# Fitting a nanobody to a helical face of a wheat pectinesterase inhibitor domain

A largely helical surface that mixes valine, leucine and tyrosine with charged and polar residues poses a problem of compensation. A binder must cover the nonpolar patches while replacing the hydrogen bonds to water that polar groups lose on burial. The target here is a pectinesterase inhibitor domain-containing protein from Triticum aestivum, and the binder is a nanobody. All structures and outcomes come from computational comparison of modelled interfaces, and none is measured.

Target sequence: MQQGHINLSPSHKEETTAYAILVLSAAVESTRTTSHTLTYQLQKNASISVQERAFYGACLTDYVAALNSLYHTLVVMLPNCFFQGINDDYLSALASVNSCRDRFIGPAMYMSPVYPLVLADRNKALLAYSLGKLLL

Starting nanobody: QVQLVESGGGLVQAGGSLRLSCAASGFTISLFFVAWYRQAPGKEREWVAAIRGNGGSTKYADSVKGRFTISRDNAKNTVYLQMNSLKPEDTAVYYCYVPGFEQYWGQGTQVTVSA

Backbone model:
């Protein structure tokens, strides 16, 4: 049954879908940009510690997983109005970004140039999720 | 250098089959979400099929469901689109799309299905 919460009218649902795509696209772009920063740190920054190198690598793995989930919703689900199941994509992506966030402990939380980017990515993914929920 | 190269297009009679290939170089395609799109003359590019990264599930547009199968061969770093029971309305240029850390599109391969 599509009835499980307040249903949007057809014109409001179409409008909400368009905004959900825009916000999700921004979250994807932010996530991609952070991936480039992680790659740059691993490849070009000789000053990062052995610890930072290890968790930056793990963060890239987290970000591949996040992008796989976000792209599934952005490319397949929202454009085709396949709304059932989009929560799984958003929640998987959030879990992956949070996994990267949680690798930053102690001084890394305020010394790493990557940490604030991960926090911003999480916030954008969370906003995308909040809009996507309206389509369920 | 990252590259996606489609192949396998051609002319085929209605009811026939083709297998398209999207061969990747410069990255490991199996880690990433991959989609096939097509564009018929005078029409917008439309989504056809997708496969999630890391052995993930597949999805198909209603117009091709049951006729087309997306798959991958990790040893060859390649994604396939098996197209069966082809119809004239399947005539289009087919594109492979990998929206990973970068946005990668192949050059396209022409599929023509004659009545």

Residues are numbered sequentially along each chain, without an antibody numbering scheme. Edits are always in the binder, and each mutant is made from the best design so far, initially the starting nanobody.

## R52->Y

Binder R52, in CDR2, lies against target H72 and forms a salt bridge with target D89. After R52->Y, the binder is predicted to hold the target far more loosely than the starting design does. No reliable pose emerges. Tyrosine lacks a positive charge, so loss of the ion pair is a likely cause.

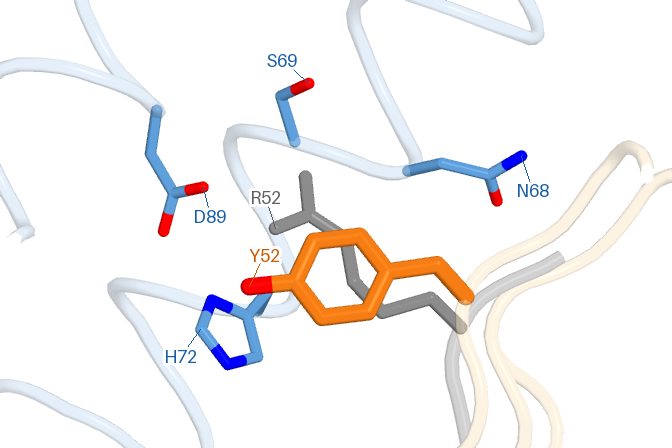
R52->Y near target H72 and D89, with the old side chain gray, the new one orange and target residues blue. Each close-up shows one of several predicted models, with close polar atoms joined by dashes; a bond that most other predictions lack is treated as absent in the text.

## L31->I/G100->L

Binder L31 (CDR1) and G100 (CDR3) form backbone hydrogen bonds to target N68 and Y71, respectively. There is reason to expect that L31->I/G100->L makes binding neither stronger nor weaker. I31 keeps its bond, which needs no particular side chain, while L100 only grazes target R32, L67 and Y71. New packing elsewhere may offset lost bonds to target H36. The edits are not kept.

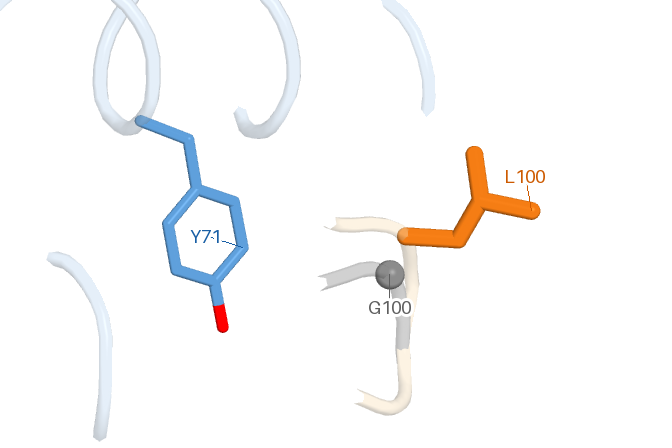
G100->L beside target Y71.

## P99->L/G100->R

In CDR3, P99 and G100 both bond to target Y71 through their backbones, and P99 also rests on its ring. With P99->L/G100->R, the predicted outcome for binding is a steep decline. The complex cannot be modelled with confidence. The loop may miss proline's rigidity, or arginine may be repelled by target R32.

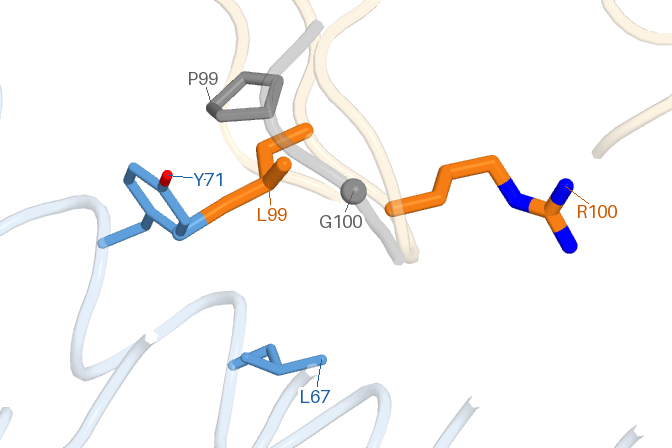
P99->L/G100->R with target L67 and Y71.

## F32->L/G100->A

Binder F32, in CDR1, contacts target V64, and G100 has its backbone bond to target Y71. Predicted binding strength for F32->L/G100->A seems higher than for the best design so far, and both edits are carried forward. L32 lies against target N68, A100 brushes target V64, L67 and Y71, and binder P99 gains a backbone bond to target N68. The pair may reseat the loops on the helix, though neither edit can be credited alone.

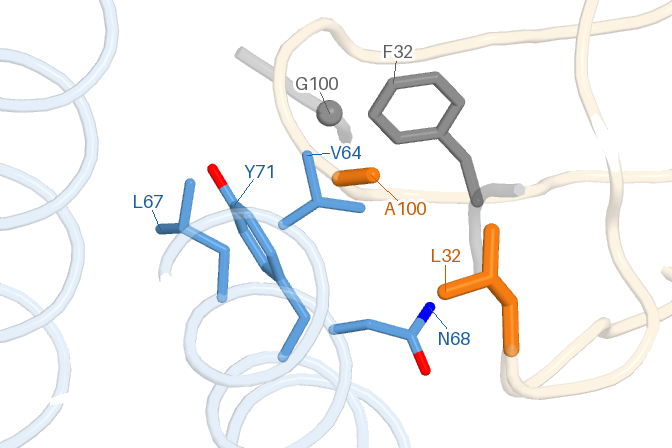
F32->L/G100->A among target V64, L67, N68 and Y71.

## F33->T/F101->Y

Binder F33, in CDR1, bonds through its backbone to target N68 and nestles among target N68, Y71, H72, V75 and V76. F101, in CDR3, touches target S35 and H36. Were the binder to take on F33->T/F101->Y, the expected result would be a large loss of binding. No dependable pose is found. Threonine is probably too small to replace the ring at 33, although the tyrosine may contribute.

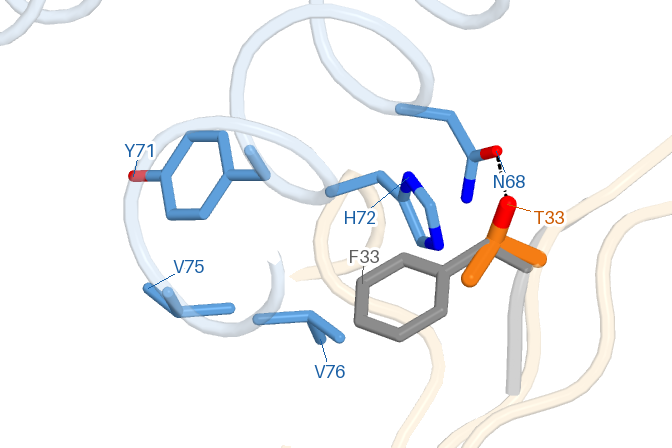
F33->T with target N68, Y71, H72, V75 and V76.

## P99->G/E102->R

Binder P99 bonds to target N68 and rests on target Y71, while E102, also in CDR3, now only skims target R32 and H36. After P99->G/E102->R, the modelled binder holds on about as tightly as the best design so far, which stays in place. G99 keeps the backbone bond, and R102 hardly reaches target R32. Framework Y37 and CDR3 Y97 gain contacts with target V75, perhaps making up for lost contacts with target Y71.

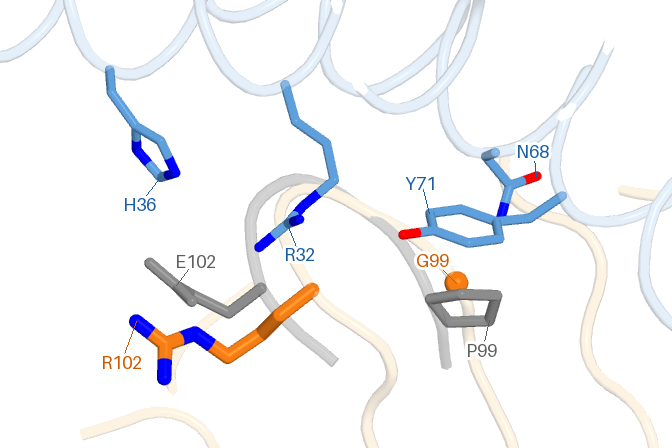
P99->G/E102->R near target R32, H36, N68 and Y71.

## L32->I/F33->V

Binder L32 touches target N68, and F33 spans the target patch from N68 to V76. There is reason to expect that L32->I/F33->V makes binding much weaker. The mutant has no trustworthy pose. Two adjacent beta-branched residues could distort CDR1, or valine may simply cover too little surface.

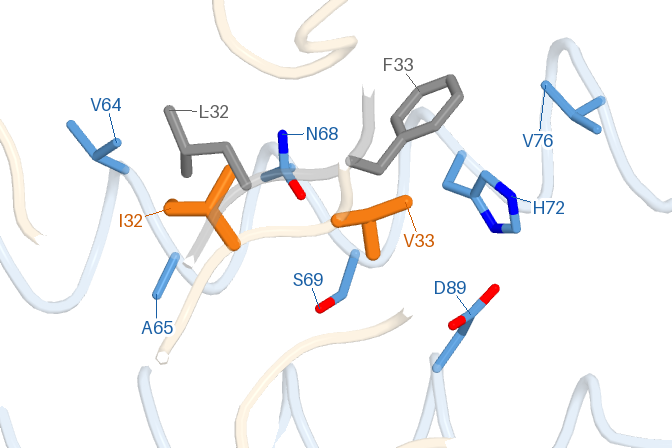
L32->I/F33->V near target V64, N68, H72 and V76.

## F33->V

Here F33, with the same contacts, is changed alone: F33->V. The computed outcome for binding is a sharp decline. V33 retains the backbone bond and touches target N68 and H72, but no longer reaches target Y71, V75 or V76. Hydrophobicity without reach appears insufficient, and this edit could by itself explain the preceding result.

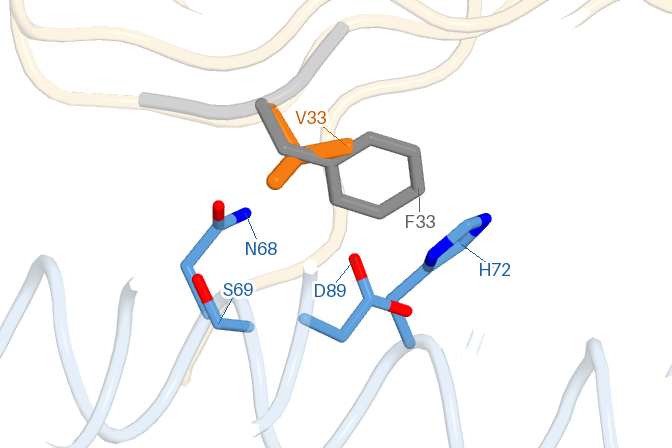
F33->V near target N68, H72 and D89, with the old binder laid onto the new pose.

## F33->E/E102->L

Binder F33 covers its largely nonpolar patch, while E102 sits at the fringe of target R32 and H36. Predicted binding strength for F33->E/E102->L seems far lower than for the best design so far. Its placement on the target is uncertain. Burying a carboxylate against valines is probably costly, though the leucine's share is unknown.

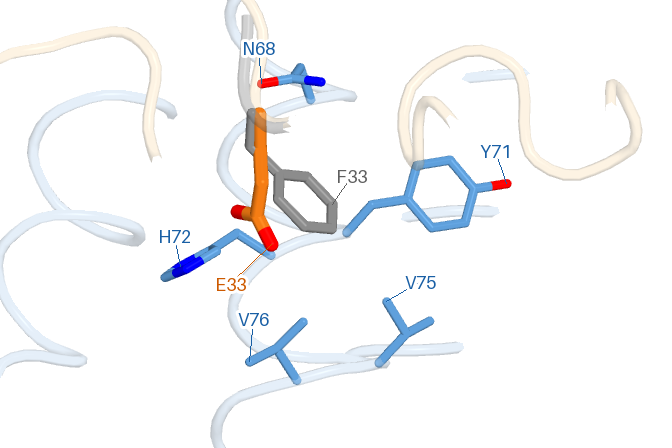
F33->E with target N68, Y71, H72, V75 and V76, the mutant laid onto the earlier design's pose.

## G56->D/Q103->E

Binder G56, in CDR2, makes no lasting target contact, whereas Q103, in CDR3, both hydrogen-bonds to and lies against target Y71. Were the binder to take on G56->D/Q103->E, the predicted result would be an improvement in binding, so both edits are retained. E103 stays against the tyrosine and forms a salt bridge with target R32. That ion pair is the plausible explanation, but D56, despite having no stable contact, cannot be excluded.

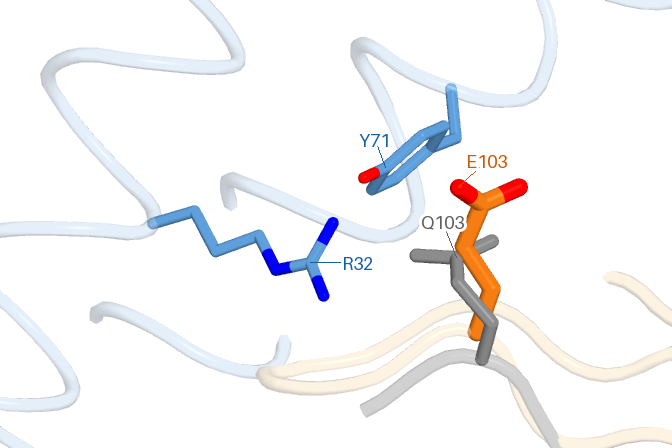
Q103->E with target R32 and Y71.

## F33->Y

The ring of binder F33 reaches target Y71, V75 and V76 as well as N68 and H72. After F33->Y, the binder is expected to hold on far more loosely than the best design so far. Y33 hydrogen-bonds to target D89 and touches target S69, but gives up target Y71, V75 and V76. The hydroxyl seems to draw the ring toward a polar partner at the expense of more valuable packing.

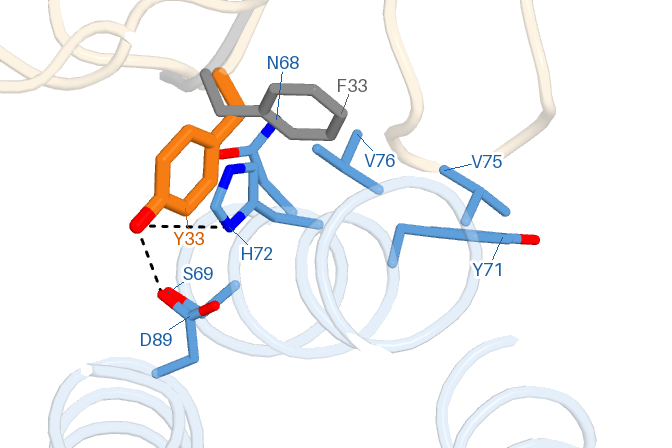
F33->Y among target N68, Y71, H72, V75, V76 and D89.

## R52->L/P99->N

Binder R52 touches target H72, pairs with target D89 and bonds to the backbone of target G85. P99 contacts target N68 and Y71. There is reason to expect that R52->L/P99->N weakens binding greatly. No convincing pose results. Leucine, like tyrosine, cannot supply the salt bridge, which suggests a shared cause, although N99 may also matter.

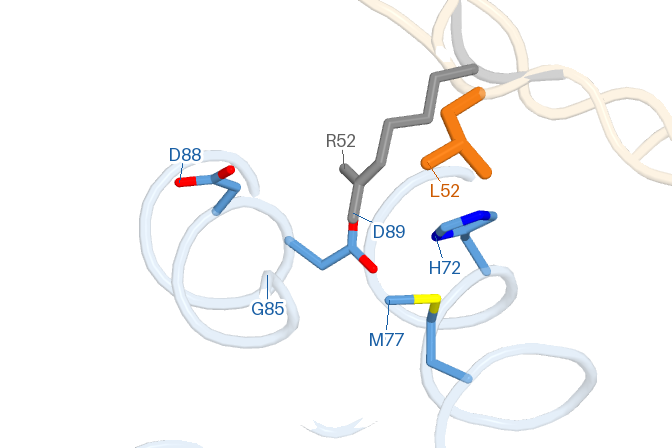
R52->L near target H72, G85 and D89, with the mutant laid onto the earlier design's pose.

## Y97->T/F101->Q

Binder Y97 grazes target Y71 and V75, while F101 touches target V64 and bonds through its backbone to target H36. With Y97->T/F101->Q, the modelled outcome for binding is a large decline. T97 loses contact, and Q101 hydrogen-bonds to target S35 and T39. The salt bridge from binder E103 to target R32 disappears, so the new bonds may come at the price of a displaced CDR3. Either edit could be responsible.

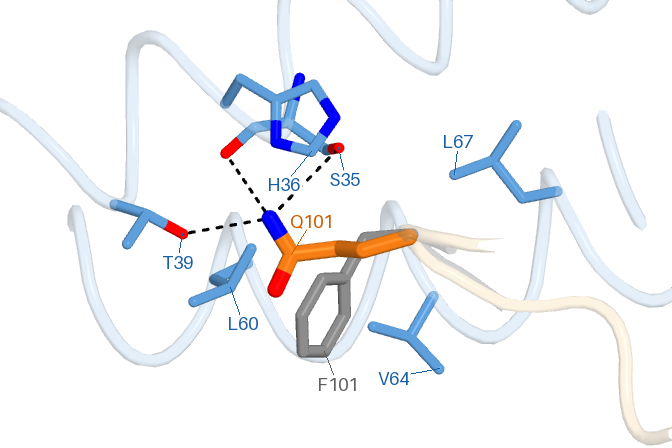
F101->Q near target S35, H36, T39, L60 and V64.

## F101->D

Binder F101, which contacts target H36 and V64, is now changed alone. Predicted binding strength for F101->D seems higher than for the best design so far, and the edit is adopted. D101 keeps both contacts and adds a backbone bond to target R32. A short acidic side chain may settle the loop near that arginine, although it forms no salt bridge itself.

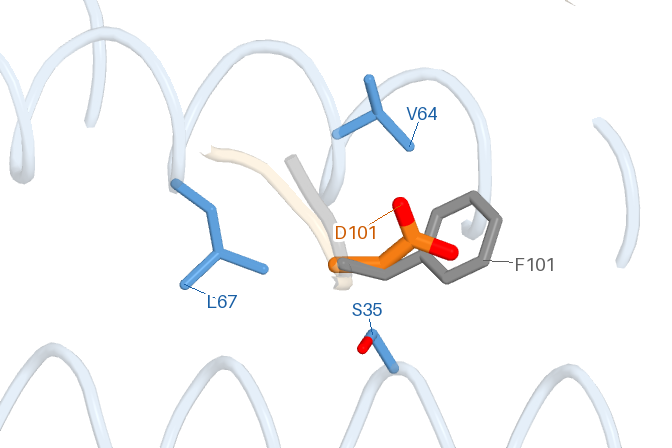
F101->D with target S35, V64 and L67.

## F33->N/P99->Q

Binder F33 and P99 each bond to target N68 through the backbone and lean on target Y71. Were the binder to take on F33->N/P99->Q, a large loss of binding would be expected. N33 adds hydrogen bonds to target N68, and Q99 makes one to target R32. However, position 33 leaves target Y71, V75 and V76, and binder D101 loses its backbone bonds. The new polar contacts apparently do not repay these losses.

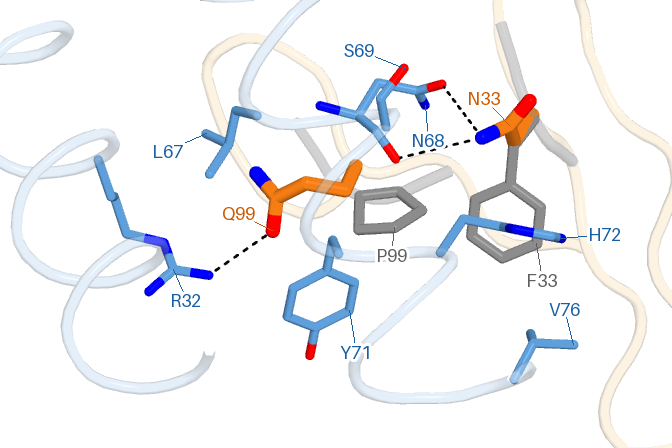
F33->N/P99->Q near target R32, N68, Y71, H72 and V76.

## F33->T/Y97->R

Binder F33 sits against target Y71 and V75, among others, while Y97 only brushes those two. After F33->T/Y97->R, the predicted hold on the target is much looser than that of the best design so far. The pose is unresolved, as with the earlier threonine at 33. This points to the missing ring, without clearing R97.

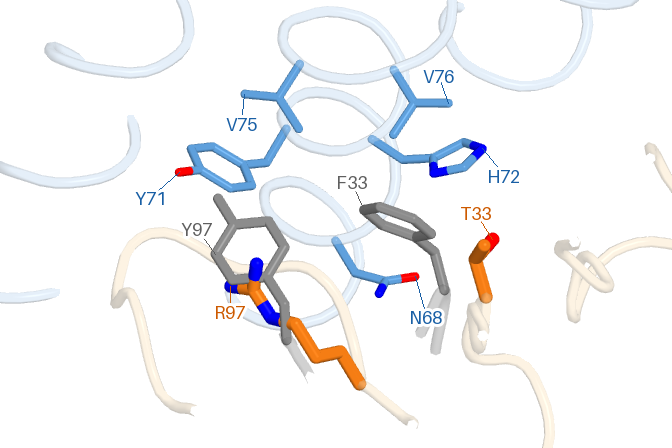
F33->T/Y97->R with target N68, Y71, H72, V75 and V76.

## D101->F/E103->Y

Binder D101 touches target V64 and makes backbone bonds to target R32 and H36, while E103 pairs with target R32 and rests on target Y71. There is reason to expect that D101->F/E103->Y makes binding much weaker. F101 adds packing on target S35 and L67 but loses the bond to target H36. Y103 hydrogen-bonds to target E29 and forfeits the salt bridge. Removing two acids near an arginine probably outweighs the added aromatic contact.

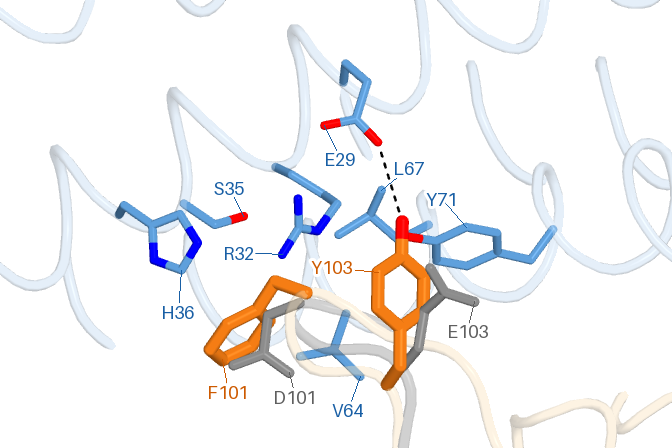
D101->F/E103->Y near target E29, R32, H36, V64 and Y71.

## What the target wants from a binder

The best design overall carries F32->L/G56->D/G100->A/F101->D/Q103->E. Its interface is modelled with confidence, and it is predicted to bind far better than the starting nanobody.

Final nanobody: QVQLVESGGGLVQAGGSLRLSCAASGFTISLLFVAWYRQAPGKEREWVAAIRGNGDSTKYADSVKGRFTISRDNAKNTVYLQMNSLKPEDTAVYYCYVPADEEYWGQGTQVTVSA

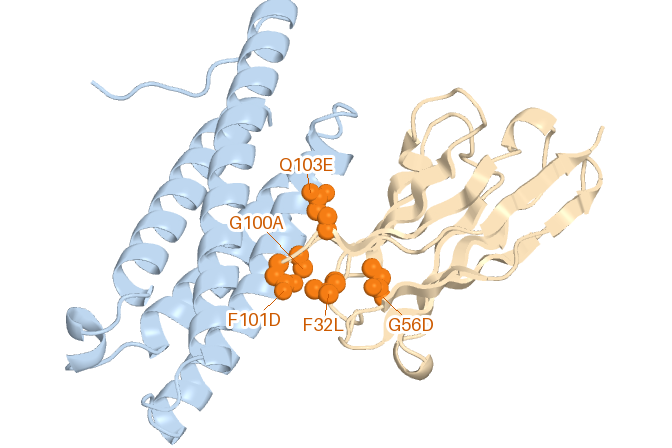
The final complex, with the target pale blue, the binder pale orange and side chains that differ from the start as orange spheres.

The predictions favor phenylalanine at binder position 33, reaching target Y71, H72, V75 and V76, and arginine at 52, paired with target D89. Binder W47, A50 and K59, never edited, extend the interface over target V76, M77, N80 and F82. Leucine at 32 and alanine at 100, favored as a pair, cover target V64, while the backbones at 33 and 99 bond to target N68.

Toward target R32 and H36, the predictions favor an acidic CDR3, with aspartate at 101 and glutamate at 103. Binder E102 also pairs with target R32 in the final model, though it appears more replaceable. They argue against shrinking position 33 or making it polar, even by one hydroxyl, against removing the charge at 52, and against trading established packing or salt bridges for additional hydrogen bonds.